Substitutions in a minibinder against a DUF11 domain-containing protein

A tryptophan on a β-strand is the most distinctive residue of the binding site on this target, a DUF11 domain-containing protein from a Desulfobacteraceae bacterium. Valine-rich strands, a helix and several loops complete the site. The binder is a 94-residue minibinder. All structures and changes in binding described here are computed, and none is measured.

Target sequence: MTRRYLGPFPNPGFAKQVNEVMETSLVGLISGEIGADYLGVPLGAAKGEGKVVDVWLSLGDSGRDDGDALSVELDVKINGTSCLTTKPEISGEAGAASTNKTTKEDDDTGVTQAVIDTSNNEYVAGDVFTYDLTLTRTATPTTEMANAVIVVELEPNN

Starting binder sequence: SEDYKDFTKYSTPYKIAVKLIEQYIDADNMSDEEIKEELEKINSSPTIKILKNAYKDVKDVRLTLENDGDDRIVKIEIKMDDEKKKNLTLELYI

Predicted structure:
Amino acid sequence: MTRRYLGPFPNPGFAKQVNEVMETSLVGLISGEIGADYLGVPLGAAKGEGKVVDVWLSLGDSGRDDGDALSVELDVKINGTSCLTTKPEISGEAGAASTNKTTKEDDDTGVTQAVIDTSNNEYVAGDVFTYDLTLTRTATPTTEMANAVIVVELEPNN
Amino acid sequence: SEDYKDFTKYSTPYKIAVKLIEQYIDADNMSDEEIKEELEKINSSPTIKILKNAYKDVKDVRLTLENDGDDRIVKIEIKMDDEKKKNLTLELYI
């Protein structure tokens, strides 16, 4: 199987536009428990010029620990240099049930939204995107953090 | 066109759905029944729940297997929370 994207498309020009839009984000997935750091994980290479305009992290399970030492922090790097001035982070809550949490919105406890470093967010064709997901965990939690989605939103110049 | 604008707005959910299909569906080595079972696991997965939480105007995201003649298709449907908006569908030939 070699084809990934299809219709229904009203015309051939629309099919080309859909394929181009699918390249406006980079996605990383971690299925299951987050038991260790994920460092230097590839997200892809840039196909043209543009800039990173958003980064967000979601967990299907935010975890539960009765301390303040259960969290994950995301960094996104272009050729090894962070494109963020604030790294998004999700923390588990003491005494609270594990829930679905996202840094896409600033509307929940234990969520820090990303702030893009506008002096380091531009890319050119061939630049390599990686992420680091850093786990802070001082005890065995009641519920592990699990099921991460990592998203980098791009704005190509063309 | 309106279809392009709708797809642009929700391209990230579609990309996540496609990556889940790529991760869990090996179409050349799976029967239709095996694919259907795996898609139902994806539909109930924490990752699909993440999409509904990250996109507040999305009611549901569902992946279903359909046939187009000899071709097998995964239909990726984004169901909108607003009853006035039509559901958005993209078909991935696998």

Each mutant is made from the best design so far and compared with it. Substitutions always refer to the binder.

The first mutant is F7L+Y93I. Phe7, in helix 1, rests on target Val18, Val21 and Met22, and Tyr93, in strand 3, on target Leu6. The mutant is predicted to engage the target about as tightly as the starting design, which is retained. Leu7 keeps both valines but loses Met22, and Ile93 only grazes target Arg3 and Arg4. Neither aromatic ring appears essential.

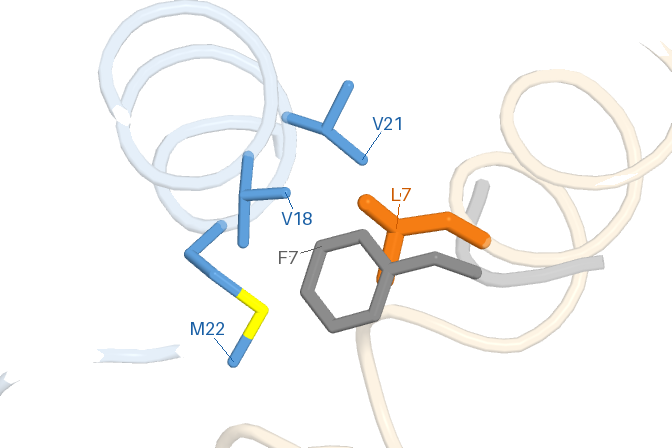
F7L beside target Val18, Val21 and Met22, with the old side chain gray, the new one orange and target residues blue. In every panel, a dashed line is a polar contact in that particular model; the text goes by what most predictions agree on, which may be fewer bonds.

In T47I+E91F, Thr47 of helix 3 starts out brushing target Leu29 and Val149, while Glu91 of strand 3 lies against target Gly7 and Pro8, with a backbone hydrogen bond to Gly7. The predicted affinity exceeds that of the starting design, and both substitutions are carried forward. Ile47 packs against target Asn147 and Val149, and Phe91 against Gly7. Added nonpolar contact plausibly helps, although the two contributions cannot be separated.

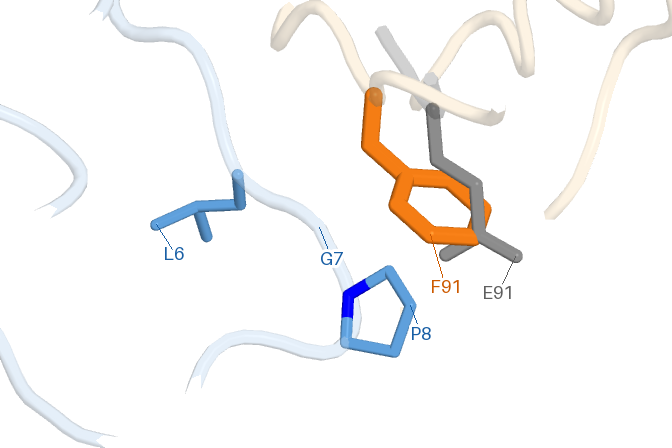
E91F beside target Leu6, Gly7 and Pro8.

F91N+I94E replaces the phenylalanine on target Gly7 and the terminal isoleucine, which has no stable target contact. The computed effect on binding is unfavorable, and the mutant is dropped. Asn91 only skims target Tyr5, and Glu94 stays unengaged. Losing the ring's packing is the likelier cause, and a new salt bridge from binder Glu22 to target Arg4 does not compensate.

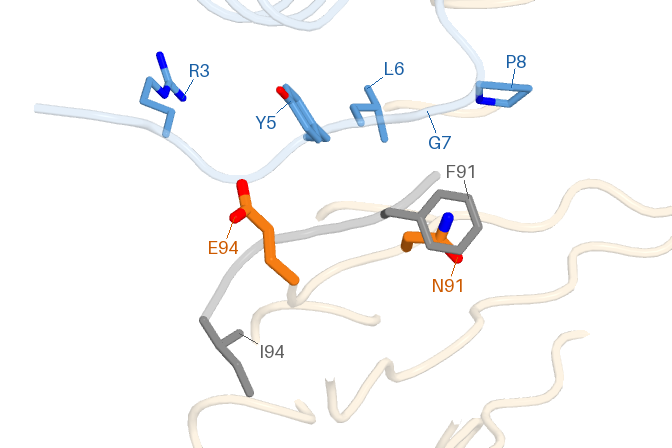
F91N+I94E near target Tyr5, Leu6, Gly7 and Pro8.

K15R+Y55F makes two conservative changes. Lys15, in helix 1, hydrogen-bonds to the backbone of target Met22 and Ser25, touches Val27 and forms a salt bridge with Glu23; Tyr55, in a loop, lies on target Trp56 and Lys104. Relative to the best design so far, predicted binding deteriorates. Phe55 keeps both partners, whereas Arg15 retains only packing with Met22 and Val27. The broader guanidinium probably fits poorly where lysine's compact amine makes polar bonds.

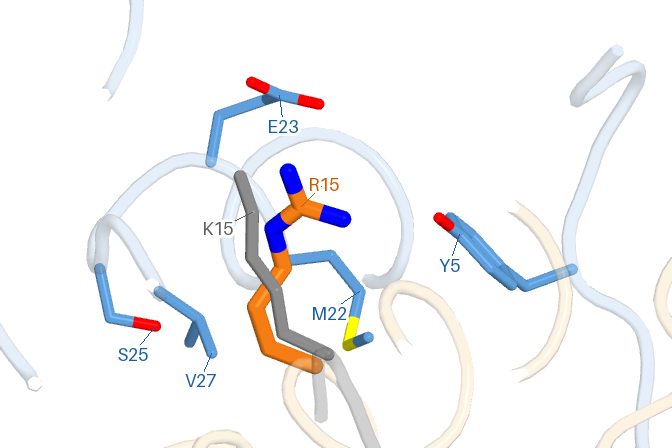
K15R beside target Met22, Glu23, Ser25 and Val27.

N53H alters a helix 3 asparagine that touches and hydrogen-bonds to target Asn100. The binder carrying it outperforms the best design so far in modelled binding, and His53 is kept. The histidine hydrogen-bonds to the Asn100 backbone and to Asp108, and also contacts Lys101 and Thr102. Binder Lys56 gains a salt bridge with target Asp107. A ring offering both surface and hydrogen bonding seems well suited to this polar loop.

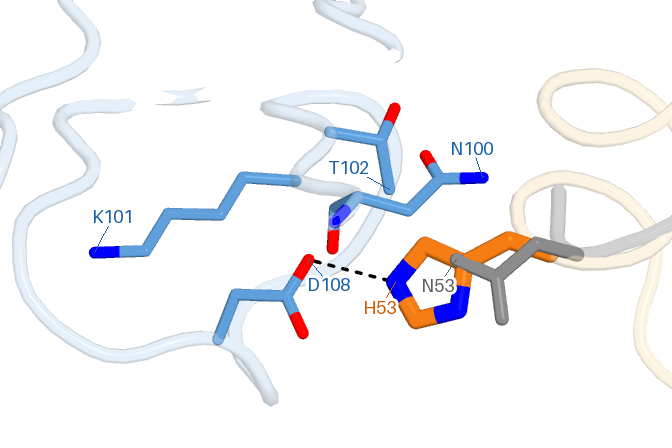
N53H beside target Asn100, Lys101, Thr102 and Asp108.

I16Y+L20V changes helix 1 where Ile16 meets target Val27 and Val149, and Leu20 meets target Leu29. This variant shows greatly reduced predicted binding and is discarded. No reliable bound arrangement emerges, so new contacts cannot be assigned. Tyrosine may be too bulky for this closely packed surface, though valine could also contribute.

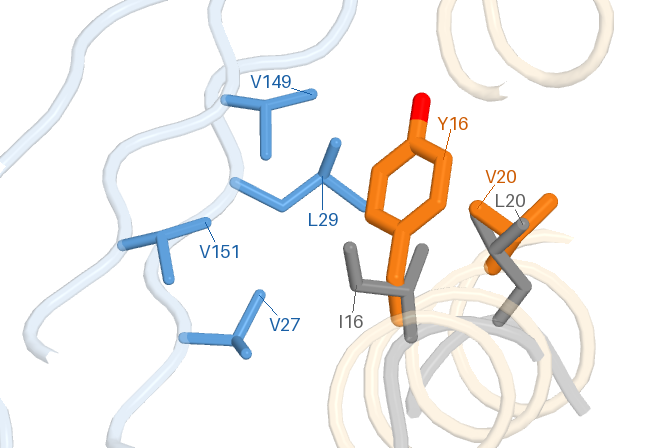
I16Y+L20V near target Val27, Leu29, Val149 and Val151.

Y4K+I47E puts charges in place of Tyr4, which covers target Phe14, Gln17 and Val21, and Ile47, which sits on target Asn147 and Val149. The mutant is expected to engage the target less tightly than the best design so far. Lys4 keeps only Gln17 and Glu47 only Val149, and binder Tyr24 loses its hydrogen bond to target Ser31. Both substitutions bring charge to largely nonpolar surfaces, and either could be responsible.

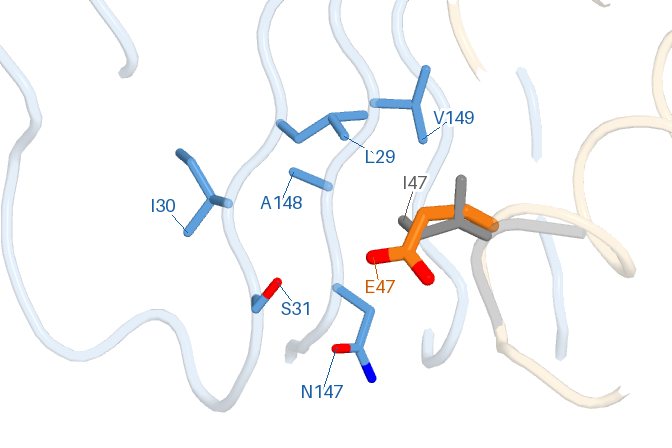
I47E near target Leu29, Asn147 and Val149.

L20E changes only the leucine that contacts target Leu29. The computed affinity roughly equals that of the best design so far, so Leu20 stays. Glu20 still lies against Leu29, presumably through its methylene groups. This tolerance points toward Tyr16 as the problem in I16Y+L20V, although valine is not tested alone.

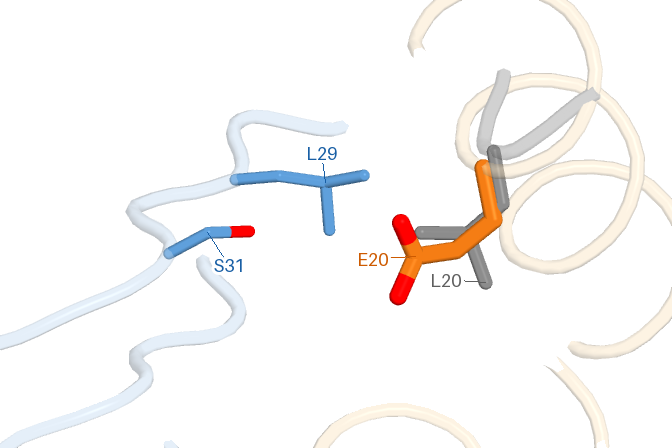
L20E beside target Leu29 and Ser31.

Y14R+I50V replaces Tyr14 of helix 1, on target Met22, and Ile50 of helix 3, on target Ser58, Leu59, Gly60 and Val149. The predicted effect on binding is strongly unfavorable, and neither is kept. Arg14 contacts target Leu6 instead of Met22, and Val50 retains only Ser58 and Val149. Binder Lys15 also loses its hydrogen bond to the Met22 backbone. Disruption around Met22 may explain the drop, but this pair cannot establish that.

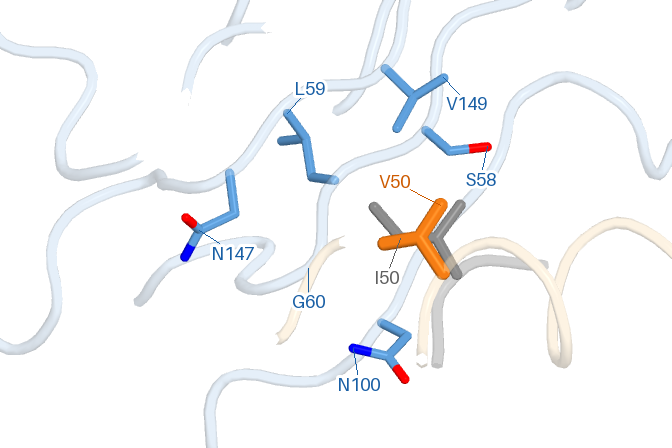
I50V near target Ser58, Leu59, Gly60 and Val149.

K56E reverses the charge of the binder loop lysine paired with target Asp107. Relative to the best design so far, modelled binding weakens, and Lys56 stays. Glu56 makes no lasting target contact. The lost salt bridge, perhaps with repulsion from this acidic loop, is the likely reason.

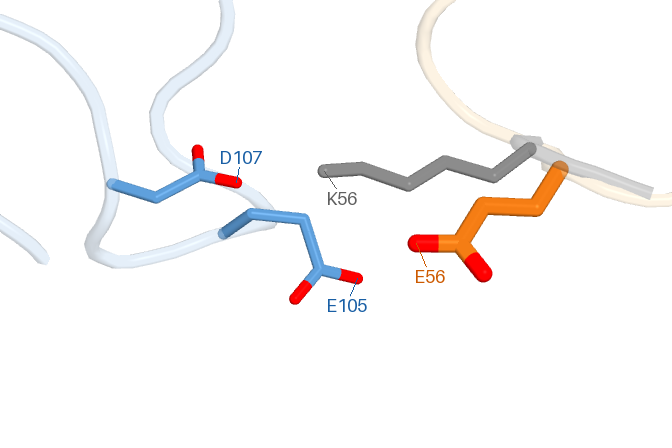
K56E near target Glu105 and Asp107.

Y14I+K19E changes the tyrosine on target Met22 and Lys19 of helix 1, which leans on target Val27. This binder is predicted to roughly match the best design so far and is not adopted. Ile14 preserves the Met22 contact, while Glu19 only brushes target Leu29. Position 14 apparently accepts a nonaromatic hydrophobe, and the charge at 19 seems unimportant.

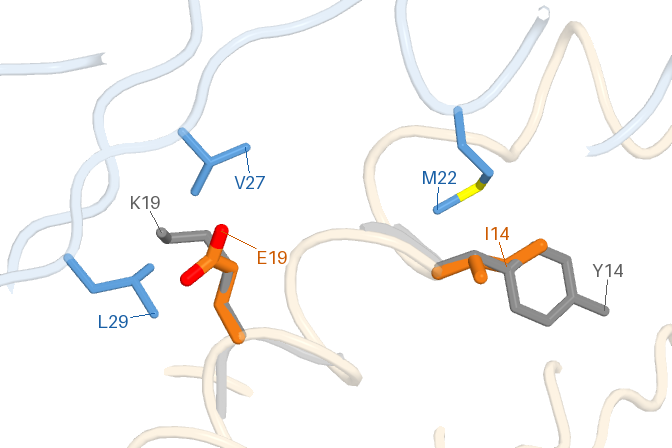
Y14I+K19E near target Met22, Val27 and Leu29.

D3I replaces an aspartate near the start of helix 1 that touches target Phe14. The variant shows essentially unchanged predicted binding, so Asp3 remains. Ile3 touches the same ring and nothing new, suggesting that this peripheral position has little to gain from hydrophobicity.

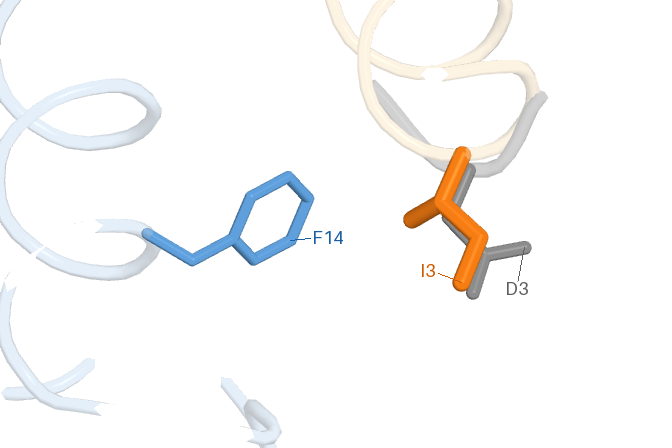
D3I beside target Phe14.

F7Y+L90E alters Phe7, here against target Phe14 and Val18, and Leu90 of strand 3, also against Val18. The mutant is predicted to engage the target far less tightly than the best design so far. The binder shifts, Tyr7 holds no consistent contact, Glu90 barely reaches target Leu6, and His53 loses its bond to the target Asn100 backbone. A hydroxyl and a carboxylate are probably costly to bury on this hydrophobic patch, though their shares are unknown.

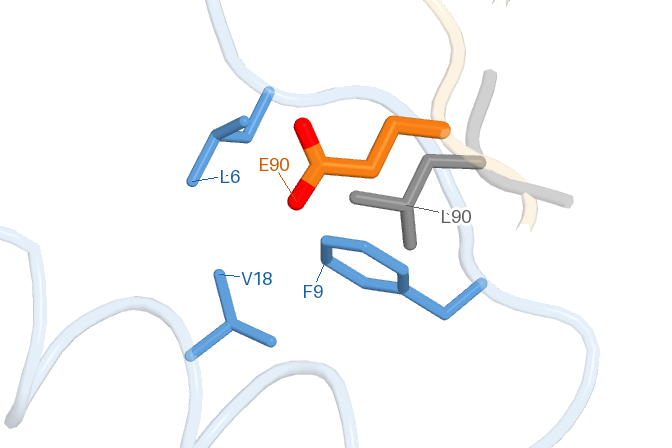
L90E near target Leu6, Phe9 and Val18.

I50A+R62N shortens the isoleucine on target Ser58, Leu59, Gly60 and Val149, and replaces Arg62 of strand 1, which has no persistent target contact. The predicted affinity surpasses that of the best design so far, and both are carried forward. Ala50 touches those residues only lightly, Asn62 stays unengaged, and binder Lys19 gains contact with target Leu29. The contacts do not explain the gain. They do suggest that position 50 needs little bulk, which casts more suspicion on Arg14 in Y14R+I50V.

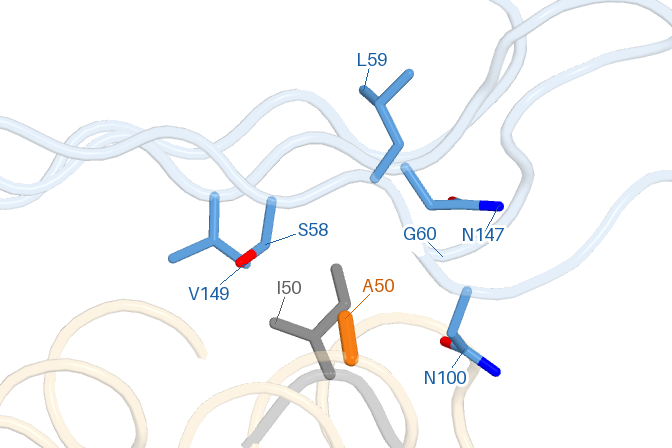
I50A near target Ser58, Leu59, Gly60 and Val149.

Y14F+V18I modifies helix 1 at Tyr14, on target Met22, and Val18, which grazes target Leu6 and Met22. The computed effect on binding is about neutral, and neither is adopted. Phe14 keeps the Met22 contact and Ile18 remains marginal, so the tyrosine hydroxyl appears dispensable.

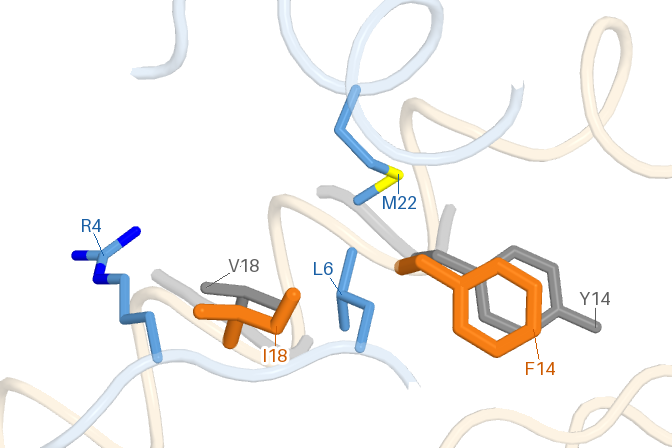
Y14F+V18I near target Arg4, Leu6 and Met22.

The best design overall is T47I+I50A+N53H+R62N+E91F. It has a confidently modelled interface and is predicted to bind far better than the starting design.

Final binder sequence: SEDYKDFTKYSTPYKIAVKLIEQYIDADNMSDEEIKEELEKINSSPIIKALKHAYKDVKDVNLTLENDGDDRIVKIEIKMDDEKKKNLTLFLYI

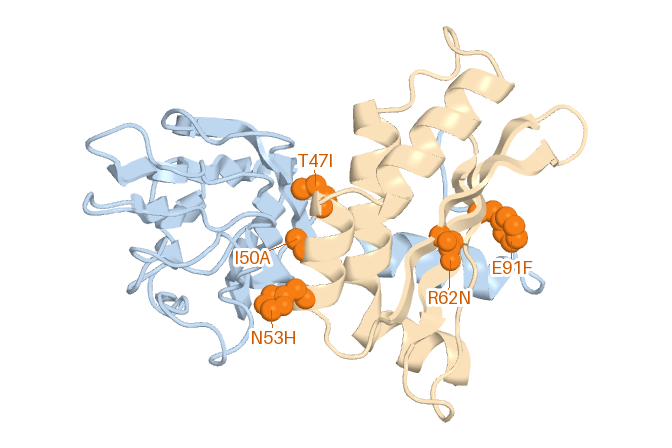
The final complex, with the target pale blue, the binder pale orange and side chains that differ from the start as orange spheres.

Against this target, the predictions favor a nonpolar binding face with a few well-placed polar groups. The target helix suits binder Tyr4 and hydrophobes at 7 and 14, while the strands suit Ile16 and Ile47, with alanine sufficient at 50. An aromatic residue at 55 covers target Trp56, and Leu90 and Phe91 meet the target's N-terminal segment. The best-supported polar choices are His53 at target Asn100 and Asp108, lysine at 56 near target Asp107, and probably lysine at 15 for the backbone of target Met22 and Ser25. Positions 3, 18, 19, 20 and 93 appear tolerant. The predictions argue against an acidic residue at 56 and, on evidence from paired substitutions only, against tyrosine at 7 or 16, arginine at 15, asparagine at 91, and charge at 4, 14, 47 or 90.